Nanobody variants against a DUF433 domain-containing protein

The target is a bacterial DUF433 domain-containing protein.

Target sequence: MGKLFSEGITRTPGVCGGKACIAGHRVRVLDIVSWHEHQGMTPDEIVWHIPTITLADAYAALAYYHDHIAEIQQEMRDEAELEKEVRRNNPSPQASDRPNSTC

Starting nanobody, numbered sequentially along the chain: EVQLVESGGGLVQPGGSLRLSCAASRFPFTFYYMYWVRQAPGKGLEWVSEISPFGVFTKYPDSVKGRFTISRDNAKNTLYLQMNSLRPEDTAVYYCAAGNVGRQLSPNLDFDYRGQGTLVTVSS

The predicted pose of the binder on its target:
């Protein structure tokens, strides 16, 4: 019998950028962790927003995270930094305004 | 209720640029892959770009790769498409669309939500 822990979470080249994800889905472990840790959502709330995954899937992702904390946290930091860089390099059209002096 | 509202369309000369925006309201933005799709006059719907929920992964068909850039600002619930080096064949109604992360990637363009579209005309 295969390992039950790893059955629900996979790393597949070309799927989810090779990141750990819920098997058969394009939902990554770090996505679940981001919603749970950064947005304060419970596993129940996360599953409510993703009707094709189960509560067991959400808990499997969190369990994987706790077995791989340093790896997942580093991946999350790398993505957050890349996201900031993409935003700086793609500014919205805005009215050109000089810094105002405070009244 | 969820609304996706596109803006930024218009008439532009070949070689020109446009930036499309899509404002989402009442929308849990980070649970969705976001898309731009277009429909040229008399043609079917064509996928133009895809961006992952947190903005890190993007995909483009060869017809627009290198000319179009998709981006998203999750704090503002807004999707963008920067279109450079526009050609007459880019003339179409452009739609903002969303697919839940739990759905399979779909070549049939069956999205959970789609806006009403904004017209882009590239003509001399």
């Amino acid at each position: 019998m295969g390992k039950l822990f790893s059955e629900g979470i996979t790393r597949t080249p070309g799927v989810c950028g090779g990141k750990a994800c819920i098997a058969g889905h394009r939902v990554r472990v770090l996505d679940i962790v981001s919603w749970h840790e950064h947005q304060g959502m419970t596993p129940d709330e996360i599953v409510w927003h993703i009707p094709t995954i189960t509560l067991a899937d959400a808990y499997a992702a969190l369990a994987y995270y706790h077995d791989h904390i340093a790896e997942i946290q580093q991946e999350m930091r790398d993505e957050a930094e890349l996201e900031k860089e993409v935003r700086r390099n793609n500014p919205s059209p805005q009215a050109s305004d000089r810094p105002n002096s405070t009244c | 209720e969820v609304q996706l509202v596109e803006s930024g369309g218009g008439l532009v000369q070949p070689g020109g640029s446009l930036r499309l925006s899509c404002a989402a309201s009442r929308f849990p933005f980070t649970f969705y892959y976001m898309y731009w799709v277009r429909q040229a006059p008399g043609k079917g719907l064509e996928w133009v770009s895809e961006i992952s929920p947190f903005g890190v992964f993007t995909k483009y068909p060869d017809s627009v790769k290198g000319r179009f850039t998709i981006s998203r600002d999750n704090a503002k619930n807004t999707l963008y498409l920067q279109m450079n080096s526009l050609r007459p064949e880019d003339t179409a109604v452009y739609y903002c669309a969303a697919g839940n992360v739990g759905r399979q990637l779909s070549p049939n363009l069956d999205f959970d939500y789609r806006g009403q579209g904004t017209l882009v005309t590239v003509s001399s």

All structures and binding effects here are computed rather than measured.

Were the binder to carry Phe54Gly + Val101Ile, how would it fare against the parent, meaning the best design so far?

Result: Likely on par, so the starting design remains the parent. In CDR2, Phe54 rests against target Asp31 and Trp35, whereas glycine only grazes target Glu83. In CDR3, isoleucine keeps valine's contacts with target Val27 and Ile50 and also reaches Trp35. The binder shifts, and its Thr30 loses a hydrogen bond to that tryptophan. Gains and losses may cancel.

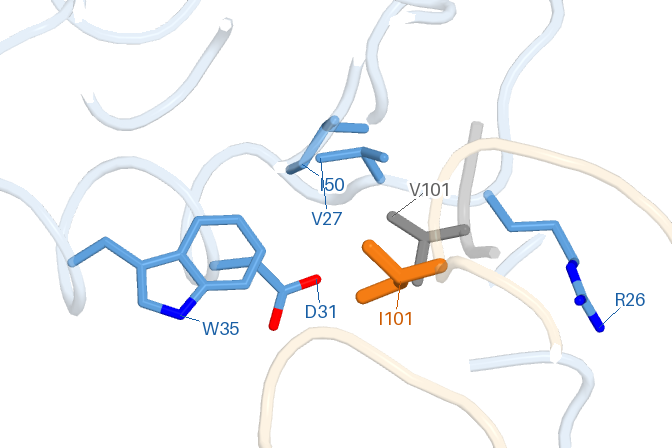
Val101Ile near target Val27, Trp35 and Ile50, with the old side chain gray, the new one orange and target residues blue. Throughout, dashed lines are the polar contacts of just the one model drawn; the discussion ignores those that don't recur across predictions.

Is Asn100Asp + Val101Tyr predicted to strengthen or weaken binding?

Result: Predicted to weaken it greatly. The parent's Asn100 hydrogen-bonds to the backbone of target His49, beside Val101's hydrophobic contacts. This candidate has no reliable placement on the target. The new charge, the bulky ring or both could be responsible.

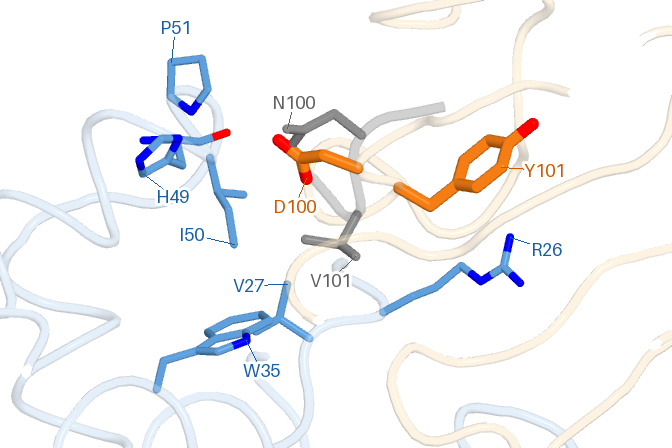
Asn100Asp + Val101Tyr near target Val27, His49 and Ile50.

How does Thr30Glu affect the predicted favorability of binding?

Result: It goes down sharply. In CDR1, Thr30 hydrogen-bonds to target Trp35, but with glutamate no dependable complex emerges. A longer, charged side chain may fit poorly beside that ring.

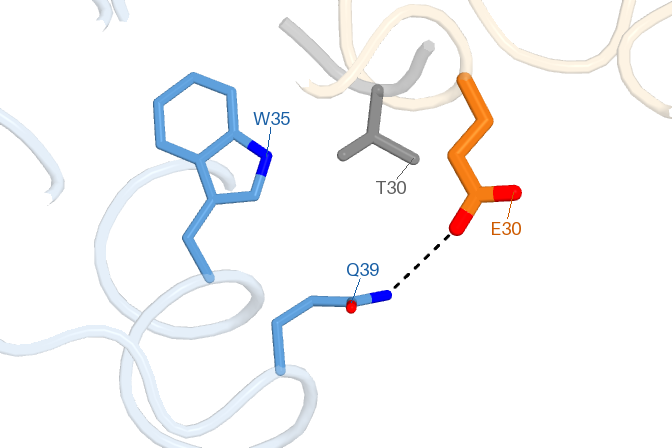
Thr30Glu near target Trp35 and Gln39.

How would a binder carrying Val101Leu fare against the parent?

Result: Likely far worse. Valine sits against target Val27 and Ile50, while the leucine candidate cannot be placed with confidence. Isoleucine is tolerated alongside Phe54Gly, so the site may prefer side chains that branch next to the backbone, as valine and isoleucine do.

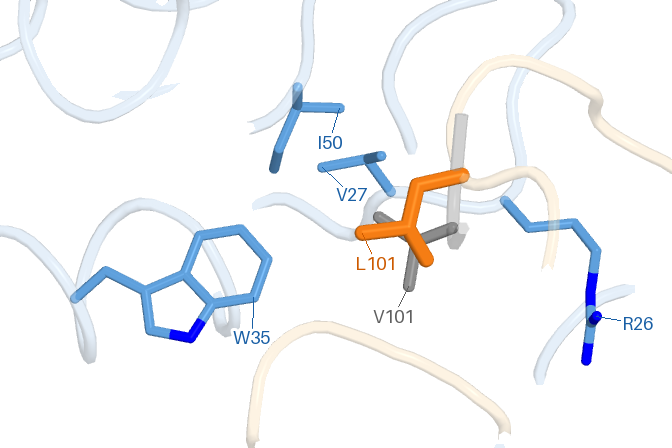
Val101Leu near target Val27 and Ile50.

Is Tyr33Trp predicted to strengthen or weaken binding?

Result: Neither; predicted binding stays about the same, and tyrosine is kept. Either ring at this CDR1 position lies against target Arg26, suggesting that the smaller aromatic face already serves the arginine well enough.

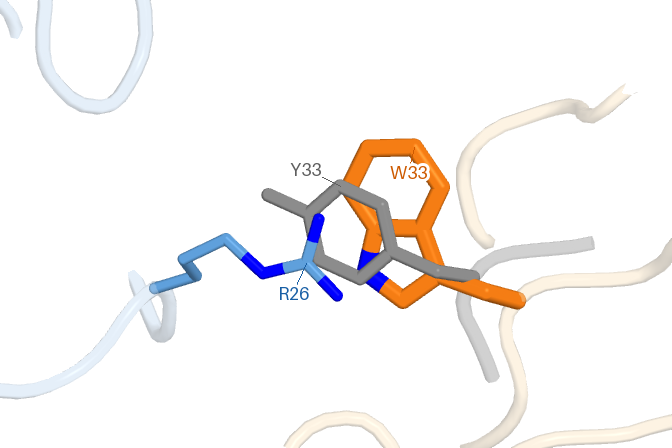
Tyr33Trp beside target Arg26.

What does Phe31Trp do to the computed favorability of binding?

Result: It falls steeply. Phe31 in CDR1 nestles among target Trp35, Met41, His49 and Ile50. Tryptophan leaves the bound arrangement uncertain, perhaps because it is too large for this mostly hydrophobic pocket.

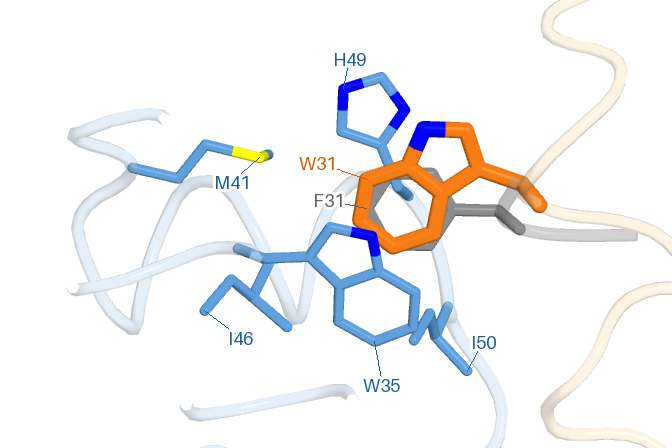
Phe31Trp among target Trp35, Met41, His49 and Ile50.

Were the binder to carry Leu105Trp, how would it compare with the parent?

Result: Likely on par, so leucine stays. This CDR3 residue trades contact with target Arg26 for the target's Pro99 and Asn100. The binder shifts, and its framework Arg19 loses contact with target Pro93. The exchange appears to bring no net gain.

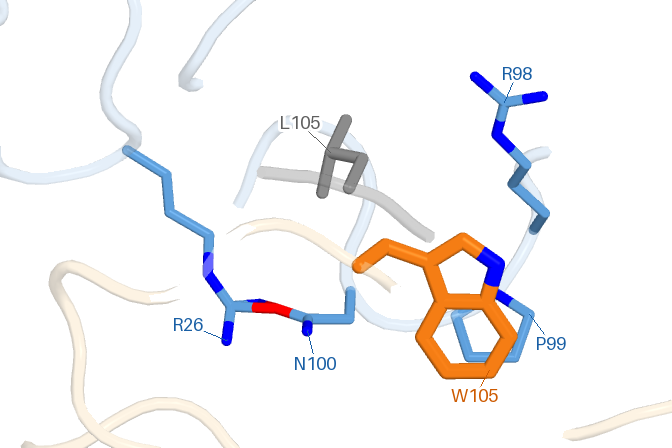
Leu105Trp with target Arg26, Pro99 and Asn100.

Is Asn100Ser expected to strengthen or weaken binding?

Result: Expected to weaken it greatly. No convincing complex is found. Serine can form hydrogen bonds, but it may be too short to reach the backbone of target His49 as asparagine does.

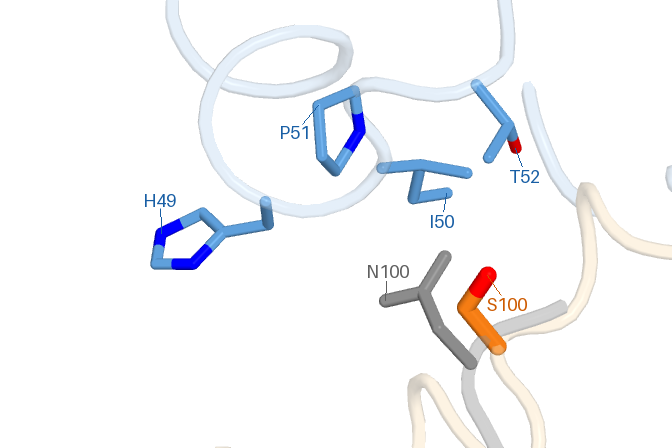
Asn100Ser near target His49, Ile50 and Pro51.

How is the predicted favorability of binding affected by Thr30Arg?

Result: It drops sharply. Threonine bonds to target Trp35, whereas arginine leaves the binder without a reliable position. Both charges fare badly here, which suggests a problem with length or with charge of either sign.

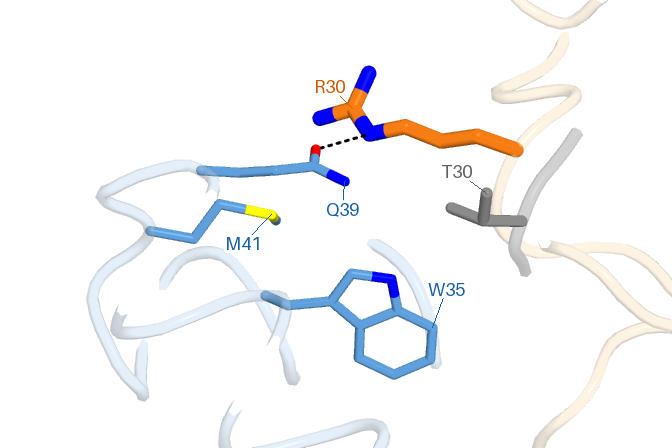
Thr30Arg near target Trp35, Gln39 and Met41.

How would Thr30Val + Gly102His fare relative to the parent?

Result: Likely far worse, with no trustworthy bound structure. Valine lacks the hydroxyl that Thr30 offers target Trp35. Histidine adds bulk in CDR3, where the backbone of Gly102 hydrogen-bonds to target Thr52. Either mutation could account for the loss.

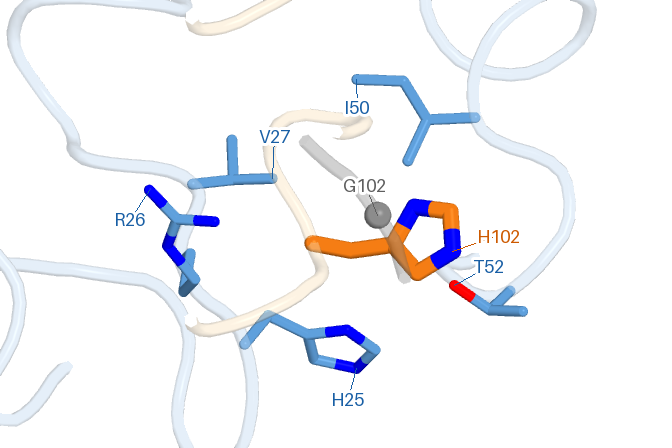
Gly102His near target Arg26, Ile50 and Thr52.

Is Phe54Thr + Gly99Leu predicted to strengthen or weaken binding?

Result: Predicted to strengthen it, and this candidate becomes the parent. Position 54 leaves target Asp31 and Trp35 to hydrogen-bond with Glu79 and lean against Glu83, an acidic patch that plausibly suits a hydroxyl. In CDR3, Leu99 brushes target Arg26, where glycine has no consistent contact. Neither mutation can be credited alone. Binder Thr30 loses its bond to target Trp35, so that bond alone probably does not explain the earlier losses at position 30.

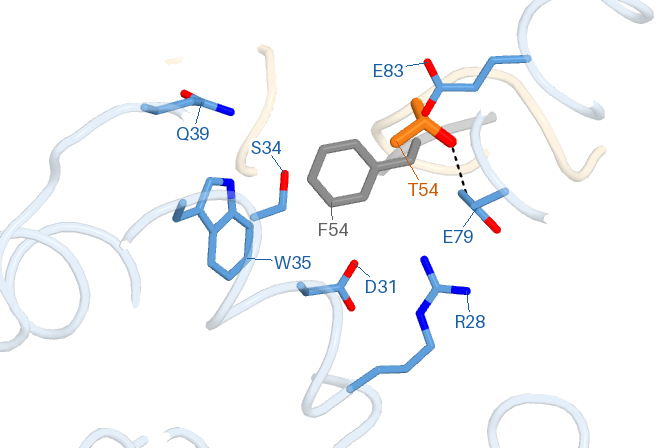
Phe54Thr with target Asp31, Trp35, Glu79 and Glu83.

How does Pro28Tyr + Phe57Asp affect the modelled favorability of binding?

Result: It goes up, and both mutations carry forward. In CDR1, tyrosine meets target His49 as proline does, perhaps with a broader face. In CDR2, Phe57 skims target Arg28 and Glu79, while aspartate makes no lasting contact and may be more comfortable in water. Binder Thr54 and Ser71 also gain close contact with target Glu79 and Asn90, respectively. The share owed to each mutation is unclear.

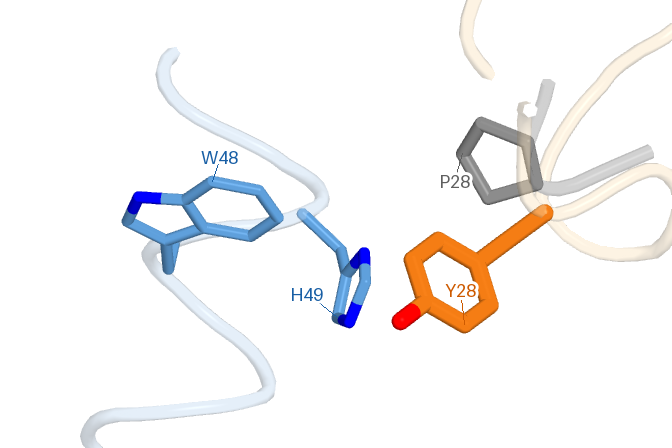
Pro28Tyr near target Trp48 and His49.

Were the binder to carry Thr54His + Gly102Ser, how would it fare against this parent?

Result: Likely far worse. His54 hydrogen-bonds to target Asp31 but gives up Glu79 and Glu83. Ser102 still touches target Thr52 but lacks glycine's backbone hydrogen bond. One or both losses seem to outweigh the return of binder Thr30's bond to target Trp35.

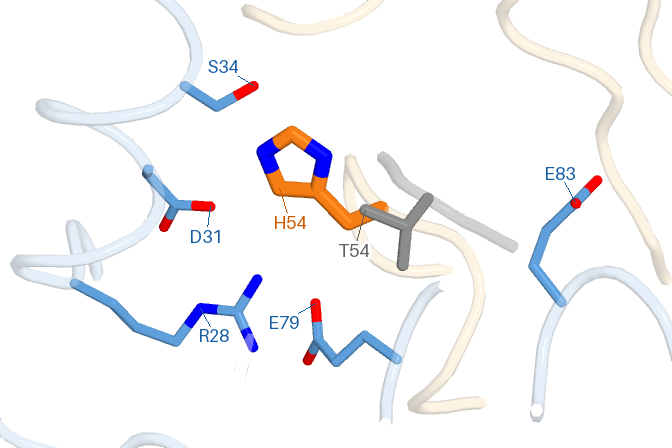
Thr54His with target Asp31, Glu79 and Glu83.

Is Phe31Met predicted to strengthen or weaken binding?

Result: Predicted to weaken it. Methionine keeps phenylalanine's contacts with target Trp35, Met41, His49 and Ile50, so these alone do not explain the result. A flexible chain may fill the pocket less snugly than a flat ring.

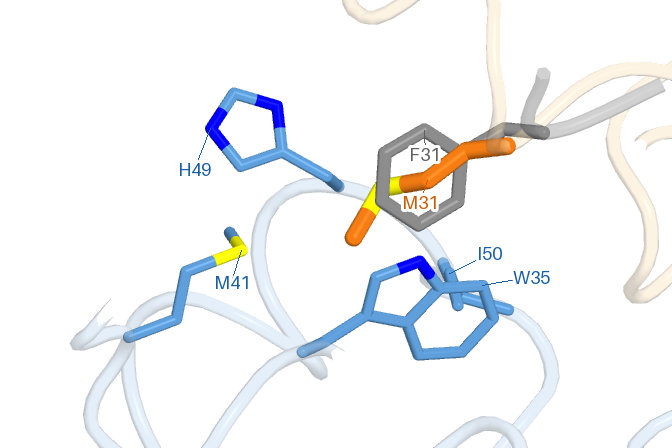
Phe31Met among target Trp35, Met41, His49 and Ile50.

What does Pro53Ile do to the predicted favorability of binding?

Result: It rises, giving a new parent. Proline at this CDR2 position has no stable contact, while isoleucine settles against target Asp31 and Trp35. Its hydrophobic side chain probably helps by covering the surface that Phe54 touches in the starting design, while Thr54 keeps its own partners.

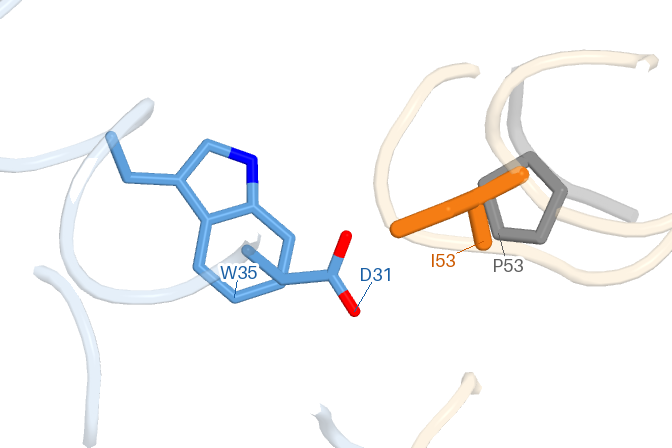
Pro53Ile beside target Asp31 and Trp35.

How would a binder with Phe31Pro compare with the parent?

Result: Likely far worse. Proline retains target Trp35 but loses Met41, His49 and Ile50, presumably leaving much of the pocket empty. Binder Lys76 swaps a hydrogen bond to target Pro93 for one to Gln94, and new CDR3 contacts with target Ile50 and Arg26 do not appear to compensate.

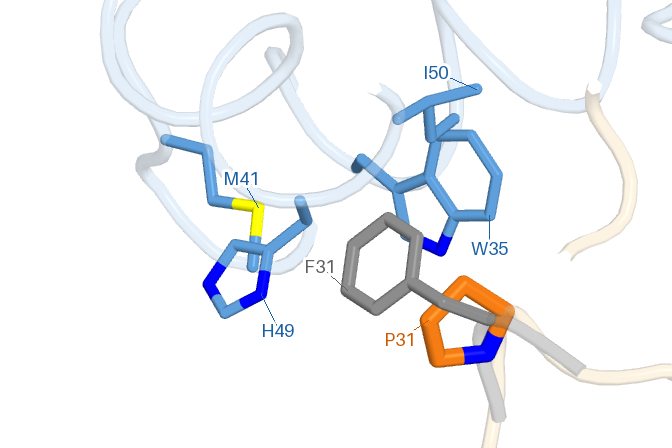
Phe31Pro with target Trp35, Met41, His49 and Ile50.

Is Asn100Arg expected to strengthen or weaken binding?

Result: Expected to weaken it greatly. Arginine preserves the hydrogen bond to the backbone of target His49 and adds packing against His49 and Pro51, while binder Tyr28 reaches target Met41. However, binder Arg103 loses its backbone hydrogen bond to target Arg26. Accommodating the long, charged side chain may disturb CDR3 at a cost that the extra contacts cannot repay.

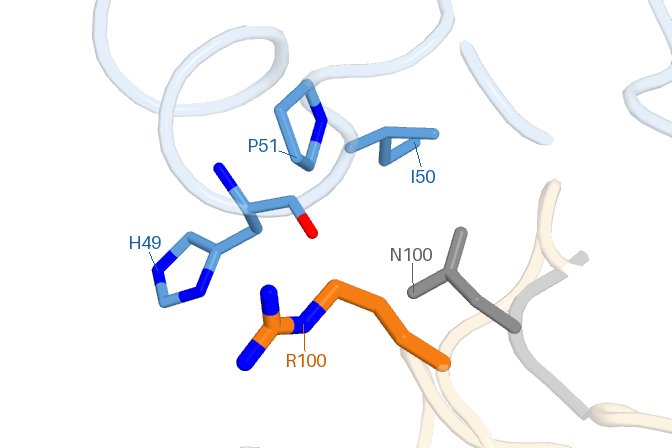
Asn100Arg near target His49, Ile50 and Pro51.

How is the computed favorability of binding affected by Phe31Leu + Gly55Arg?

Result: It goes down sharply. Leu31 keeps target Trp35, His49 and Ile50 but loses Met41. In CDR2, Arg55 replaces glycine's faint contact with target Val86 with a salt bridge to Glu83. Binder Tyr28, Thr30 and Val101 gain contacts, but Tyr35 and Glu50 lose their hydrogen bond and salt bridge to target Arg26, and Thr54 loses its packing against target Glu79. A less well filled pocket and a looser hold on Arg26 could both contribute.

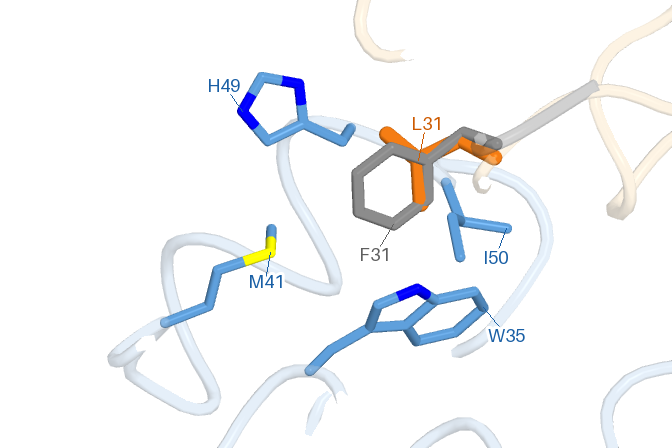
Phe31Leu with target Trp35, Met41, His49 and Ile50.

The best design overall carries Pro28Tyr + Pro53Ile + Phe54Thr + Phe57Asp + Gly99Leu and is predicted to bind far better than the start.

Final sequence: EVQLVESGGGLVQPGGSLRLSCAASRFYFTFYYMYWVRQAPGKGLEWVSEISITGVDTKYPDSVKGRFTISRDNAKNTLYLQMNSLRPEDTAVYYCAALNVGRQLSPNLDFDYRGQGTLVTVSS

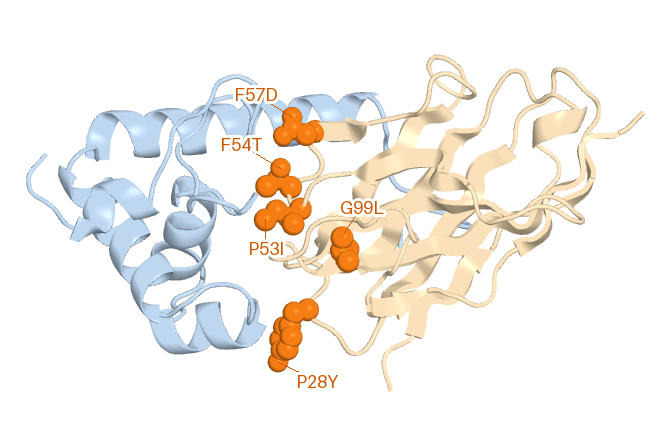
The final complex, with the target pale blue, the binder pale orange and side chains that differ from the start as orange spheres.

Against this target, the predictions favor phenylalanine at binder position 31, in the pocket formed by target Trp35, Met41, His49 and Ile50. Larger, smaller and more flexible replacements all fare worse. In CDR2, they favor hydrophobic Ile53 against target Asp31 and Trp35, with small, polar Thr54 facing target Glu79 and Glu83. Support for Thr54, as for Tyr28 against target His49, comes only from paired mutations.

In CDR3, they favor Asn100 bonding to the backbone of target His49, a compact branched residue such as Val101 against target Val27 and Ile50, and backbone hydrogen bonds from Gly102 and Arg103 to target Thr52 and Arg26. That target arginine is also held by binder Tyr35, Glu50 and an aromatic ring at 33. The predictions argue against long, charged side chains at binder position 30, against most changes at 100 to 102, and against gaining contacts at the expense of the polar bonds around target Arg26.